The target is a bacterial DUF6036 domain-containing protein.

Target sequence: MEHILRAAAAVTNEREFVVVGSQALLAAVPDLPEPLAQSMKLDLYSPSNPEAADLIDGTIGELSPFDGTFGYYAHGVGPETAVLPRDWRSRALVVENENTGGARGICPSPTDLALSKLAAGRDKDLRFVEAMVQLGLVSKGAMEALLCELEEEPRRLVRPRLDRMVESAPSRPFNP

Starting minibinder sequence: SERQEERLIAFLMFALENLRQLLEQAIRSGKGDKNSKKYRKRVQKILKKIAKVQRILDRVRRRRRQ

The predicted pose of the binder on its target:
Amino acid sequence: MEHILRAAAAVTNEREFVVVGSQALLAAVPDLPEPLAQSMKLDLYSPSNPEAADLIDGTIGELSPFDGTFGYYAHGVGPETAVLPRDWRSRALVVENENTGGARGICPSPTDLALSKLAAGRDKDLRFVEAMVQLGLVSKGAMEALLCELEEEPRRLVRPRLDRMVESAPSRPFNP
Amino acid sequence: SERQEERLIAFLMFALENLRQLLEQAIRSGKGDKNSKKYRKRVQKILKKIAKVQRILDRVRRRRRQ
């Protein structure tokens, strides 16, 4: 994450990026368990310059010299790519340190990320959320509490997917 | 900002050359199995990326006109 944030800042001359997708979880869980640690790409956008997504993708994205050198890459996306609860920023985690070169990665909380994946609804997204629940990184109760922050259409998609989630033990988040 | 744009153009040209080399390698590797779905998907992905980088480069160059 940190290296990609530094590189994105260097190629775009932007300082702040919203991280969406599975790699955002690294902000809350730096040592991700194997089921959640499969992706080699960081999905991100610049909120102040969303048009930079193509530049990110073209310079440090898949098949770039950066990808060829390091074996991981950026995916420049638009802000519409991830459906997030309205107030997700108030719960977000910031990755900013010497390794980012002062670039800021704004990462959704585990609960907000889980809802975003339920809204996307692909099989891989649903399995990812199931793994988060099983590992105690998010609970059905925490996700239910934030449903009202979704627009009506994504909320309709998310509710049945959330209802089907199975918690194998009493639902007590480790405190997301 | 002019120096940043010059560096960006150089980087985009480097990325484009890298993609051309990847395309050549993919075509060379696929000579024995040109009909495989895997080969066709690899080539198409590289071609799409070339087109994207070229469009970005063209856009940046147009903005530099005097």
């Amino acid at each position: 994450m940190e290296h990609i944030l530094r590189a994105a800042a260097a190629v775009t001359n932007e300082r702040e990026f919203v991280v969406v997708g599975s790699q955002a979880l690294l902000a809350a869980v730096p040592d991700l368990p194997e089921p959640l640690a499969q992706s080699m790409k960081l999905d991100l956008y610049s909120p102040s310059n969303p048009e930079a997504a193509d530049l990110i993708d073209g310079t440090i994205g898949e098949l770039s010299p950066f990808d060829g050198t390091f074996g991981y890459y950026a995916h420049g996306v638009g802000p519409e790519t991830a459906v997030l609860p309205r107030d997700w920023r108030s719960r977000a985690l910031v990755v900013e340190n010497e390794n980012t070169g002062g670039a800021r990665g704004i990462c959704p909380s585990p609960t907000d990320l889980a809802l975003s994946k339920l809204a996307a609804g692909r099989d891989k997204d649903l399995r990812f959320v199931e793994a988060m629940v099983q590992l105690g990184l998010v609970s059905k109760g925490a996700m239910e509490a934030l449903l009202c922050e979704l627009e009506e259409e994504p909320r309709r998609l998310v509710r049945p997917r959330l209802d089907r989630m199975v918690e194998s033990a009493p639902s007590r988040p480790f405190n997301p | 900002s002019e120096r940043q744009e010059e560096r960006l153009i150089a980087f985009l040209m480097f990325a484009l050359e890298n993609l051309r080399q990847l395309l050549e390698q993919a075509i060379r590797s696929g000579k024995g199995d040109k009909n495989s779905k895997k080969y066709r998907k690899r080539v198409q992905k590289i071609l799409k990326k070339i087109a994207k980088v070229q469009r970005i480069l063209d856009r940046v160059r147009r903005r530099r006109r005097q």

All structures and outcomes described here were computed rather than measured.

The first step made the binder mutation Lys49Tyr, and the predicted association with the target was disfavored relative to the starting design. On the binder's second helix, Lys49 had formed a salt bridge with target Asp57 and hydrogen bonds to the backbones of Asp57 and Glu62. The variant could not be placed reliably on the target, but an uncharged ring was probably a poor substitute for a flexible cation beside two acids.

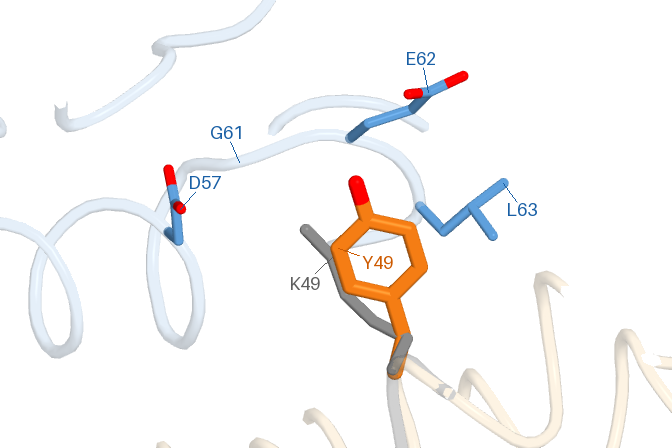
Lys49Tyr is shown with target Asp57, Glu62 and Leu63, with the old side chain gray, the new one orange and the target's residues blue. These views use one predicted model apiece and draw its polar contacts as dashes; the text goes by what most predictions agree on, which may be fewer bonds.

Next, Ile56Met was predicted to hinder binding. Ile56, farther along the second helix, had rested against target Asp54 and Leu55. No dependable pose emerged for the variant, so it was only an inference that this spot preferred a compact, branched side chain to a longer, more flexible one.

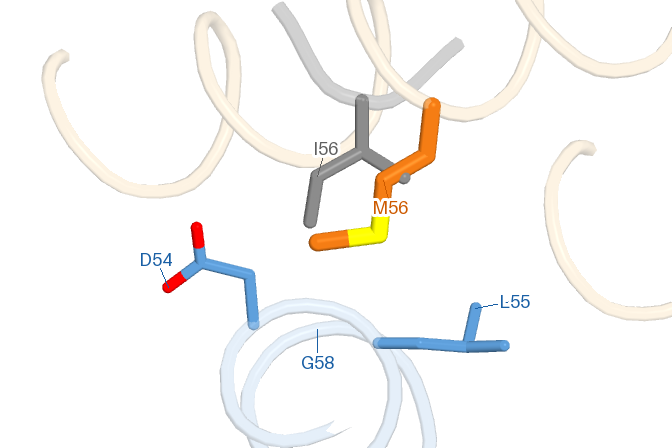
Ile56Met is shown with target Asp54, Leu55 and Gly58.

With Gln4His + Leu19Pro + Arg42Lys + Lys52Arg, the binder was expected to bind less tightly. Leu19 had packed against target Leu63, and Lys52 had paired with target Asp54 and Asp57, while Gln4 and Arg42 only grazed the target. The new pose was uncertain. Proline tends to break helices, making it a plausible culprit in the first helix, but the four effects could not be separated.

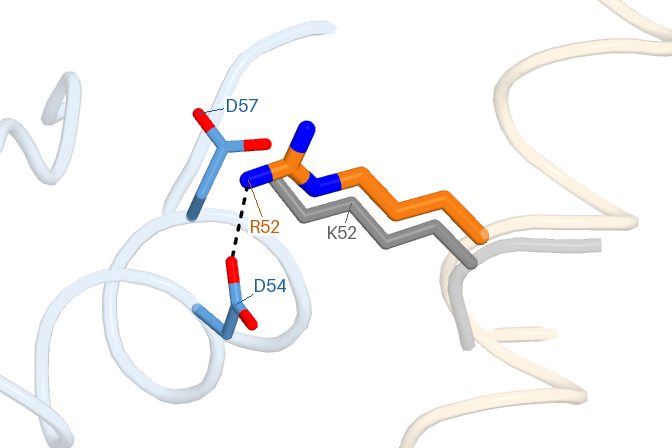
Lys52Arg is shown with target Asp54 and Asp57.

In the model, Leu19Ser + Lys45Asp + Lys52Met + Ile56Arg appeared to leave the binder far worse at binding, with no trustworthy pose. The set replaced two hydrophobic contact residues with polar ones and removed the lysines that had paired with target Glu62, Asp54 and Asp57. It also put a negative charge where Lys45 had met Glu62. Any of these changes could have contributed.

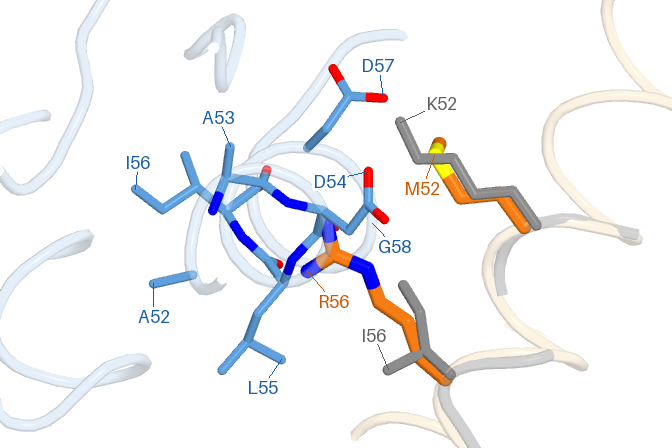
Ile56Arg and Lys52Met are shown near target Asp54, Leu55 and Asp57, with the variant laid onto the earlier design's pose.

For the binder carrying Gln4His alone, the predicted association was favored over the starting design. Near the beginning of the first helix, Gln4 had only brushed target Asn13. Histidine packed against target Val11 and Asn13 and formed a hydrogen bond to the Val11 backbone. A ring offering both a flat surface and a polar nitrogen seemed to suit this site, even though binder Lys49 lost its salt bridge to Asp57. This became the best design so far.

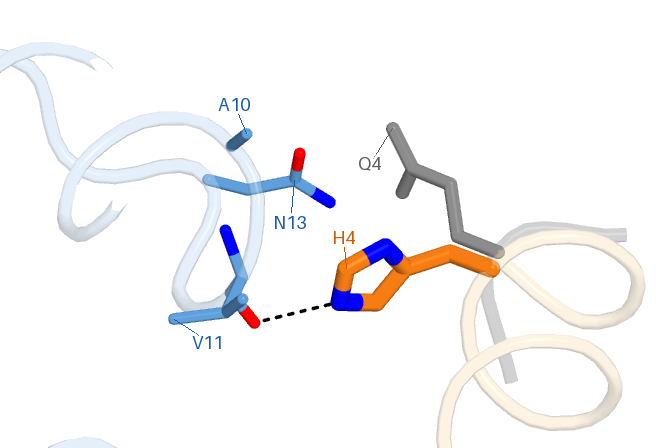
Gln4His is shown with target Ala10, Val11 and Asn13.

On that background, Asn18Tyr was predicted to help binding. Asn18, in the first helix, had touched target Pro65 and hydrogen-bonded to the backbone of Leu63. Tyrosine gave up that bond but lay across target Leu63, Ser64 and Pro65. Aromatic rings pack well against proline, and the broader contact probably outweighed the lost bond. The mutation was carried forward.

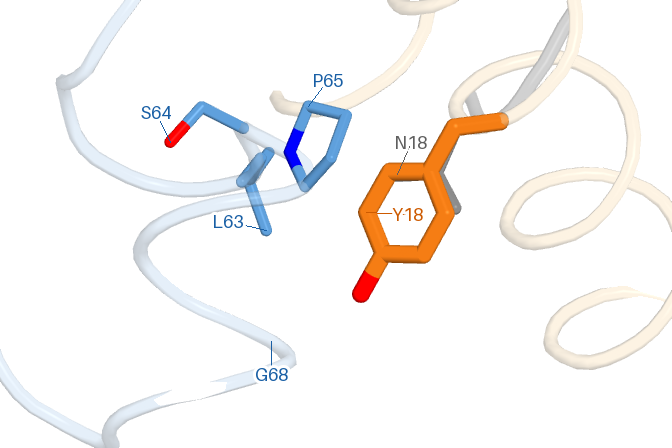
Asn18Tyr is shown with target Leu63, Ser64, Pro65 and Gly68.

With Ile46Val, the binder was expected to bind about as tightly as the best design so far. Both side chains made only glancing contact with target Leu63 from the second helix, so the methyl group that was removed had apparently contributed little. Ile46 stayed.

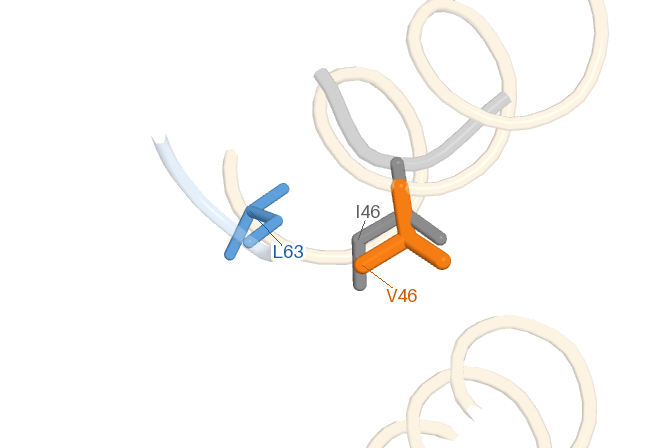
Ile46Val is shown with target Leu63.

At the same position, Ile46Trp appeared to leave the modelled binder far worse at binding. Tryptophan made fuller contact with target Leu63 than isoleucine had, so the contacts did not explain the loss. Its bulk may have crowded the neighboring binder residues around Leu63. The mutation was dropped.

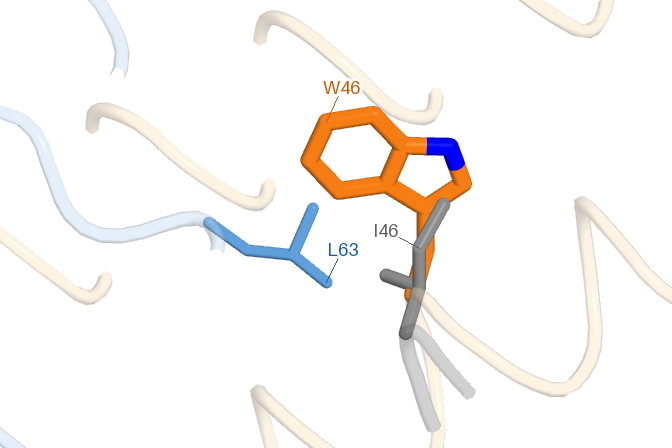
Ile46Trp is shown with target Leu63.

For the binder carrying Phe11His, the predicted association was on par with the best design so far. Phe11, in the first helix, had leaned on target Thr59, whereas histidine made no lasting contact with the target. This suggested that the phenyl ring had been adding little overall. The mutation was not kept.

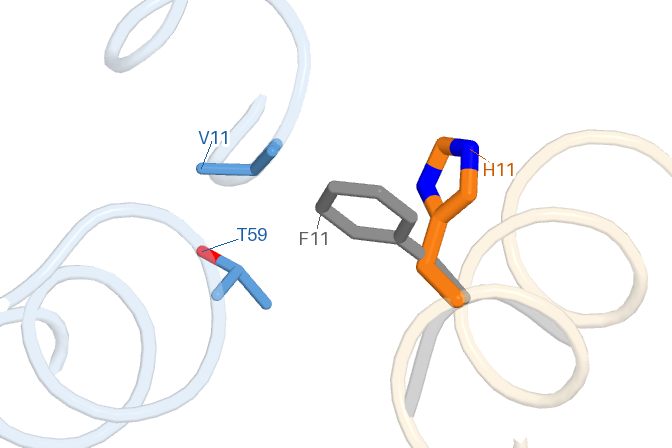
Phe11His is shown with target Val11 and Thr59.

Leu8Phe was predicted to hinder binding severely. Leu8 had packed against target Leu55, and phenylalanine reached both Leu55 and Thr59. However, binder His4, one helical turn away, lost its hydrogen bond and its packing against target Val11 and Asn13. The larger ring probably displaced this end of the helix, costing more than it gained. Leu8 was retained.

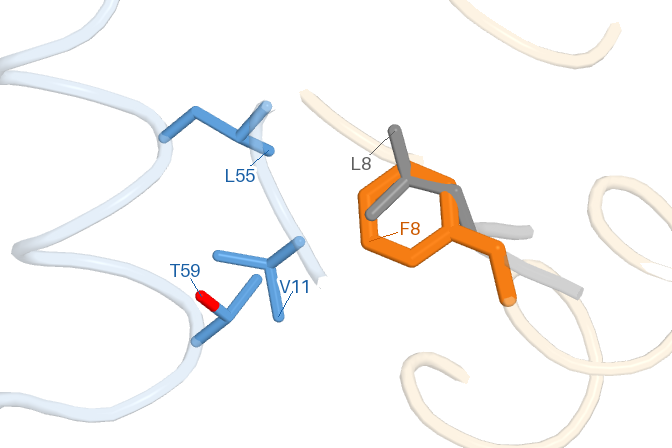
Leu8Phe is shown with target Val11, Leu55 and Thr59.

With Phe11Met, the binder was expected to bind more tightly. Methionine contacted target Thr59 just as phenylalanine had, while binder Lys52 and Val53 lost packing against target Asp54 and Gly58, respectively. These contacts did not account for the gain, though an aliphatic side chain may have fitted against Thr59 more comfortably than either ring. This became the best design so far.

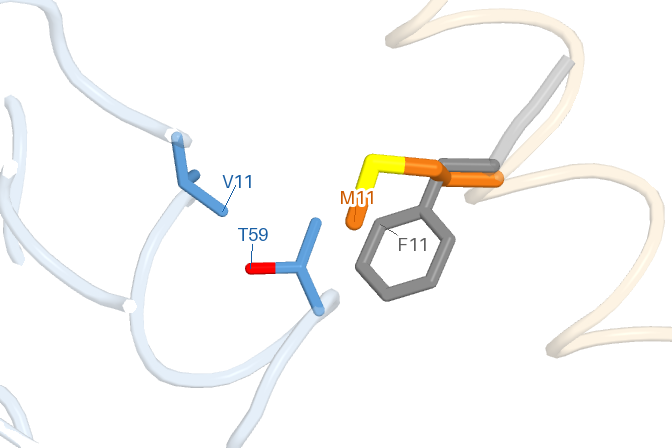
Phe11Met is shown with target Val11 and Thr59.

In the model, Ser36Asp appeared to leave the binder no better or worse at binding. The position lay in the loop between the binder's helices, and neither residue held any contact with the target, so the added charge presumably had little to act on. Ser36 stayed.

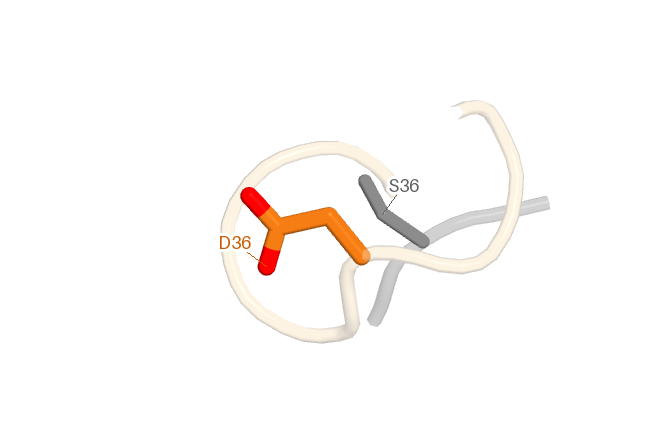
Ser36Asp is shown, with no target residue close enough to draw.

For the binder carrying Ile56Leu, the predicted association was comparable to that of the best design so far. Leucine preserved the packing against target Asp54 and Leu55. Other contacts shifted, including the loss of a salt bridge between binder Arg59 and target Asp54, with no clear net effect. Unlike methionine, a branched isomer seemed an adequate replacement, but the step was not adopted.

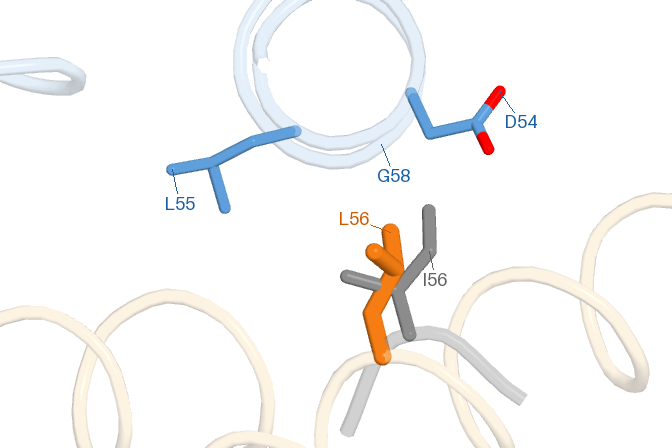
Ile56Leu is shown with target Asp54, Leu55 and Gly58.

Glu17Lys was predicted to be binding-neutral. Although it sat beside Tyr18 in the first helix, neither glutamate nor lysine engaged the target consistently. The target's acidic patch apparently did not reward a positive charge that had no direct partner, and Glu17 was left in place.

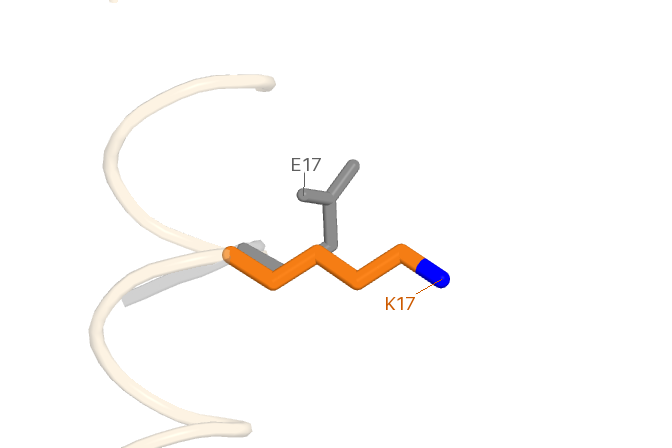
Glu17Lys is shown, with no target residue near enough to include.

With Met11Ile, the binder was expected to bind just as tightly. Isoleucine took over the contact with target Thr59, consistent with a site that accepted medium-sized aliphatic side chains of different shapes. The best design so far kept Met11.

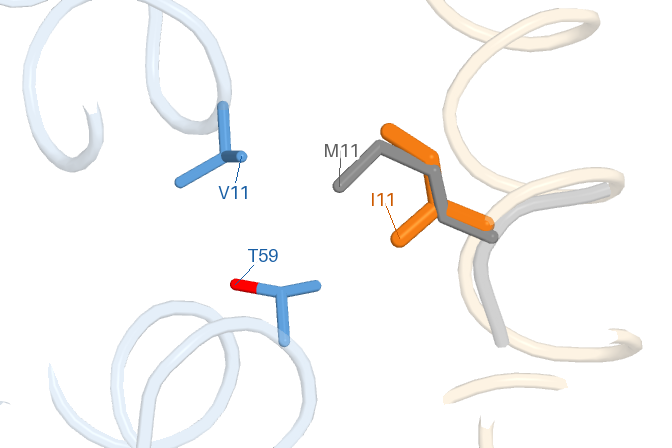
Met11Ile is shown with target Val11 and Thr59.

In the model, Arg7Met + Met11Ile + Leu22Gln + Ile56Leu appeared to leave the binder better at binding. Met7 lightly touched target Ala10 and Val11, where arginine had made no stable contact. Gln22 kept leucine's packing against target Leu63 and added a hydrogen bond to its backbone. Ile11 and Leu56 maintained their predecessors' contacts. Elsewhere, binder Val53 regained target Gly58, while Lys49 lost its backbone hydrogen bonds.

Because Met11Ile and Ile56Leu had each been neutral alone, the gain plausibly involved Met7, Gln22 or an interplay among the mutations, but no variant isolated its source. All four were carried forward.

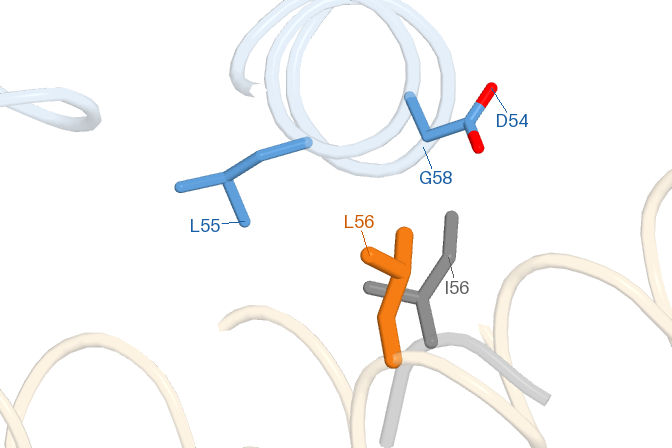
Ile56Leu, one of this step's mutations, is shown with target Asp54, Leu55 and Gly58.

For the binder carrying Val53Leu, the predicted association was disfavored relative to the best design so far. Both residues packed against target Gly58, but with leucine, neighboring binder Lys52 lost its salt bridge to target Asp57. Glycine lets a partner helix approach closely, and the longer side chain may have pushed the second helix away. Val53 was retained.

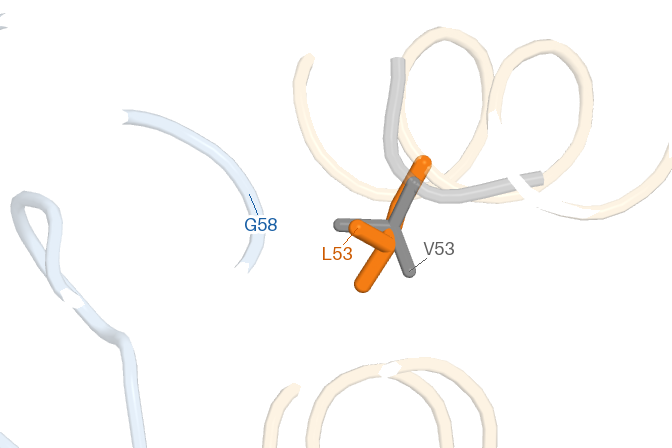
Val53Leu is shown with target Gly58.

The best design overall carried Gln4His + Arg7Met + Phe11Ile + Asn18Tyr + Leu22Gln + Ile56Leu. It had a confidently modelled interface and was predicted to bind far better than the starting design.

Final sequence: SERHEEMLIAILMFALEYLRQQLEQAIRSGKGDKNSKKYRKRVQKILKKIAKVQRLLDRVRRRRRQ

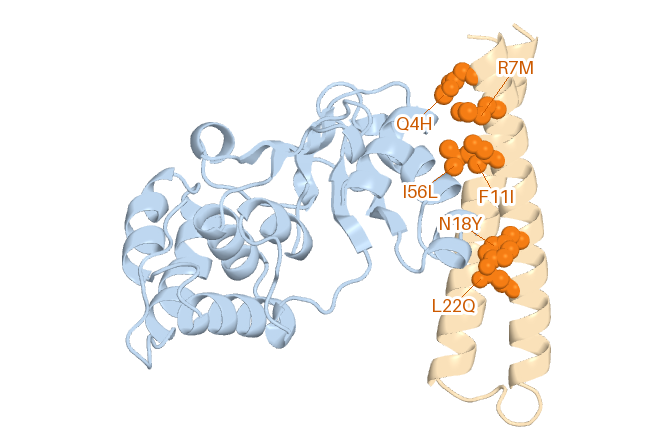
The whole final complex is shown with the target pale blue, the binder pale orange and the side chains that differ from the start as orange spheres.

Taken together, the predictions favored a binder whose first helix offered histidine at position 4 to target Val11 and Asn13, leucine at 8 to Val11 and Leu55, and methionine or isoleucine at 11 to Thr59. They also favored covering the target's Leu63 to Pro65 stretch with tyrosine at 18. In the final model, binder Phe14, Leu19 and Gln22 supported this patch and Leu12 met target Thr59, though none was tested alone.

On the second helix, the favored designs kept lysines at 45, 49 and 52 facing target Glu62, Asp57 and Asp54, with only Lys49 probed by a single mutation. They placed a small valine at 53 against target Gly58, and isoleucine or leucine at 56 against Asp54 and Leu55. The predictions argued against tyrosine at 49, methionine at 56 and the bulkier replacements tried at 8, 46 and 53, even where these added contact. Charge changes at 17 and 36, away from the target, brought no predicted benefit.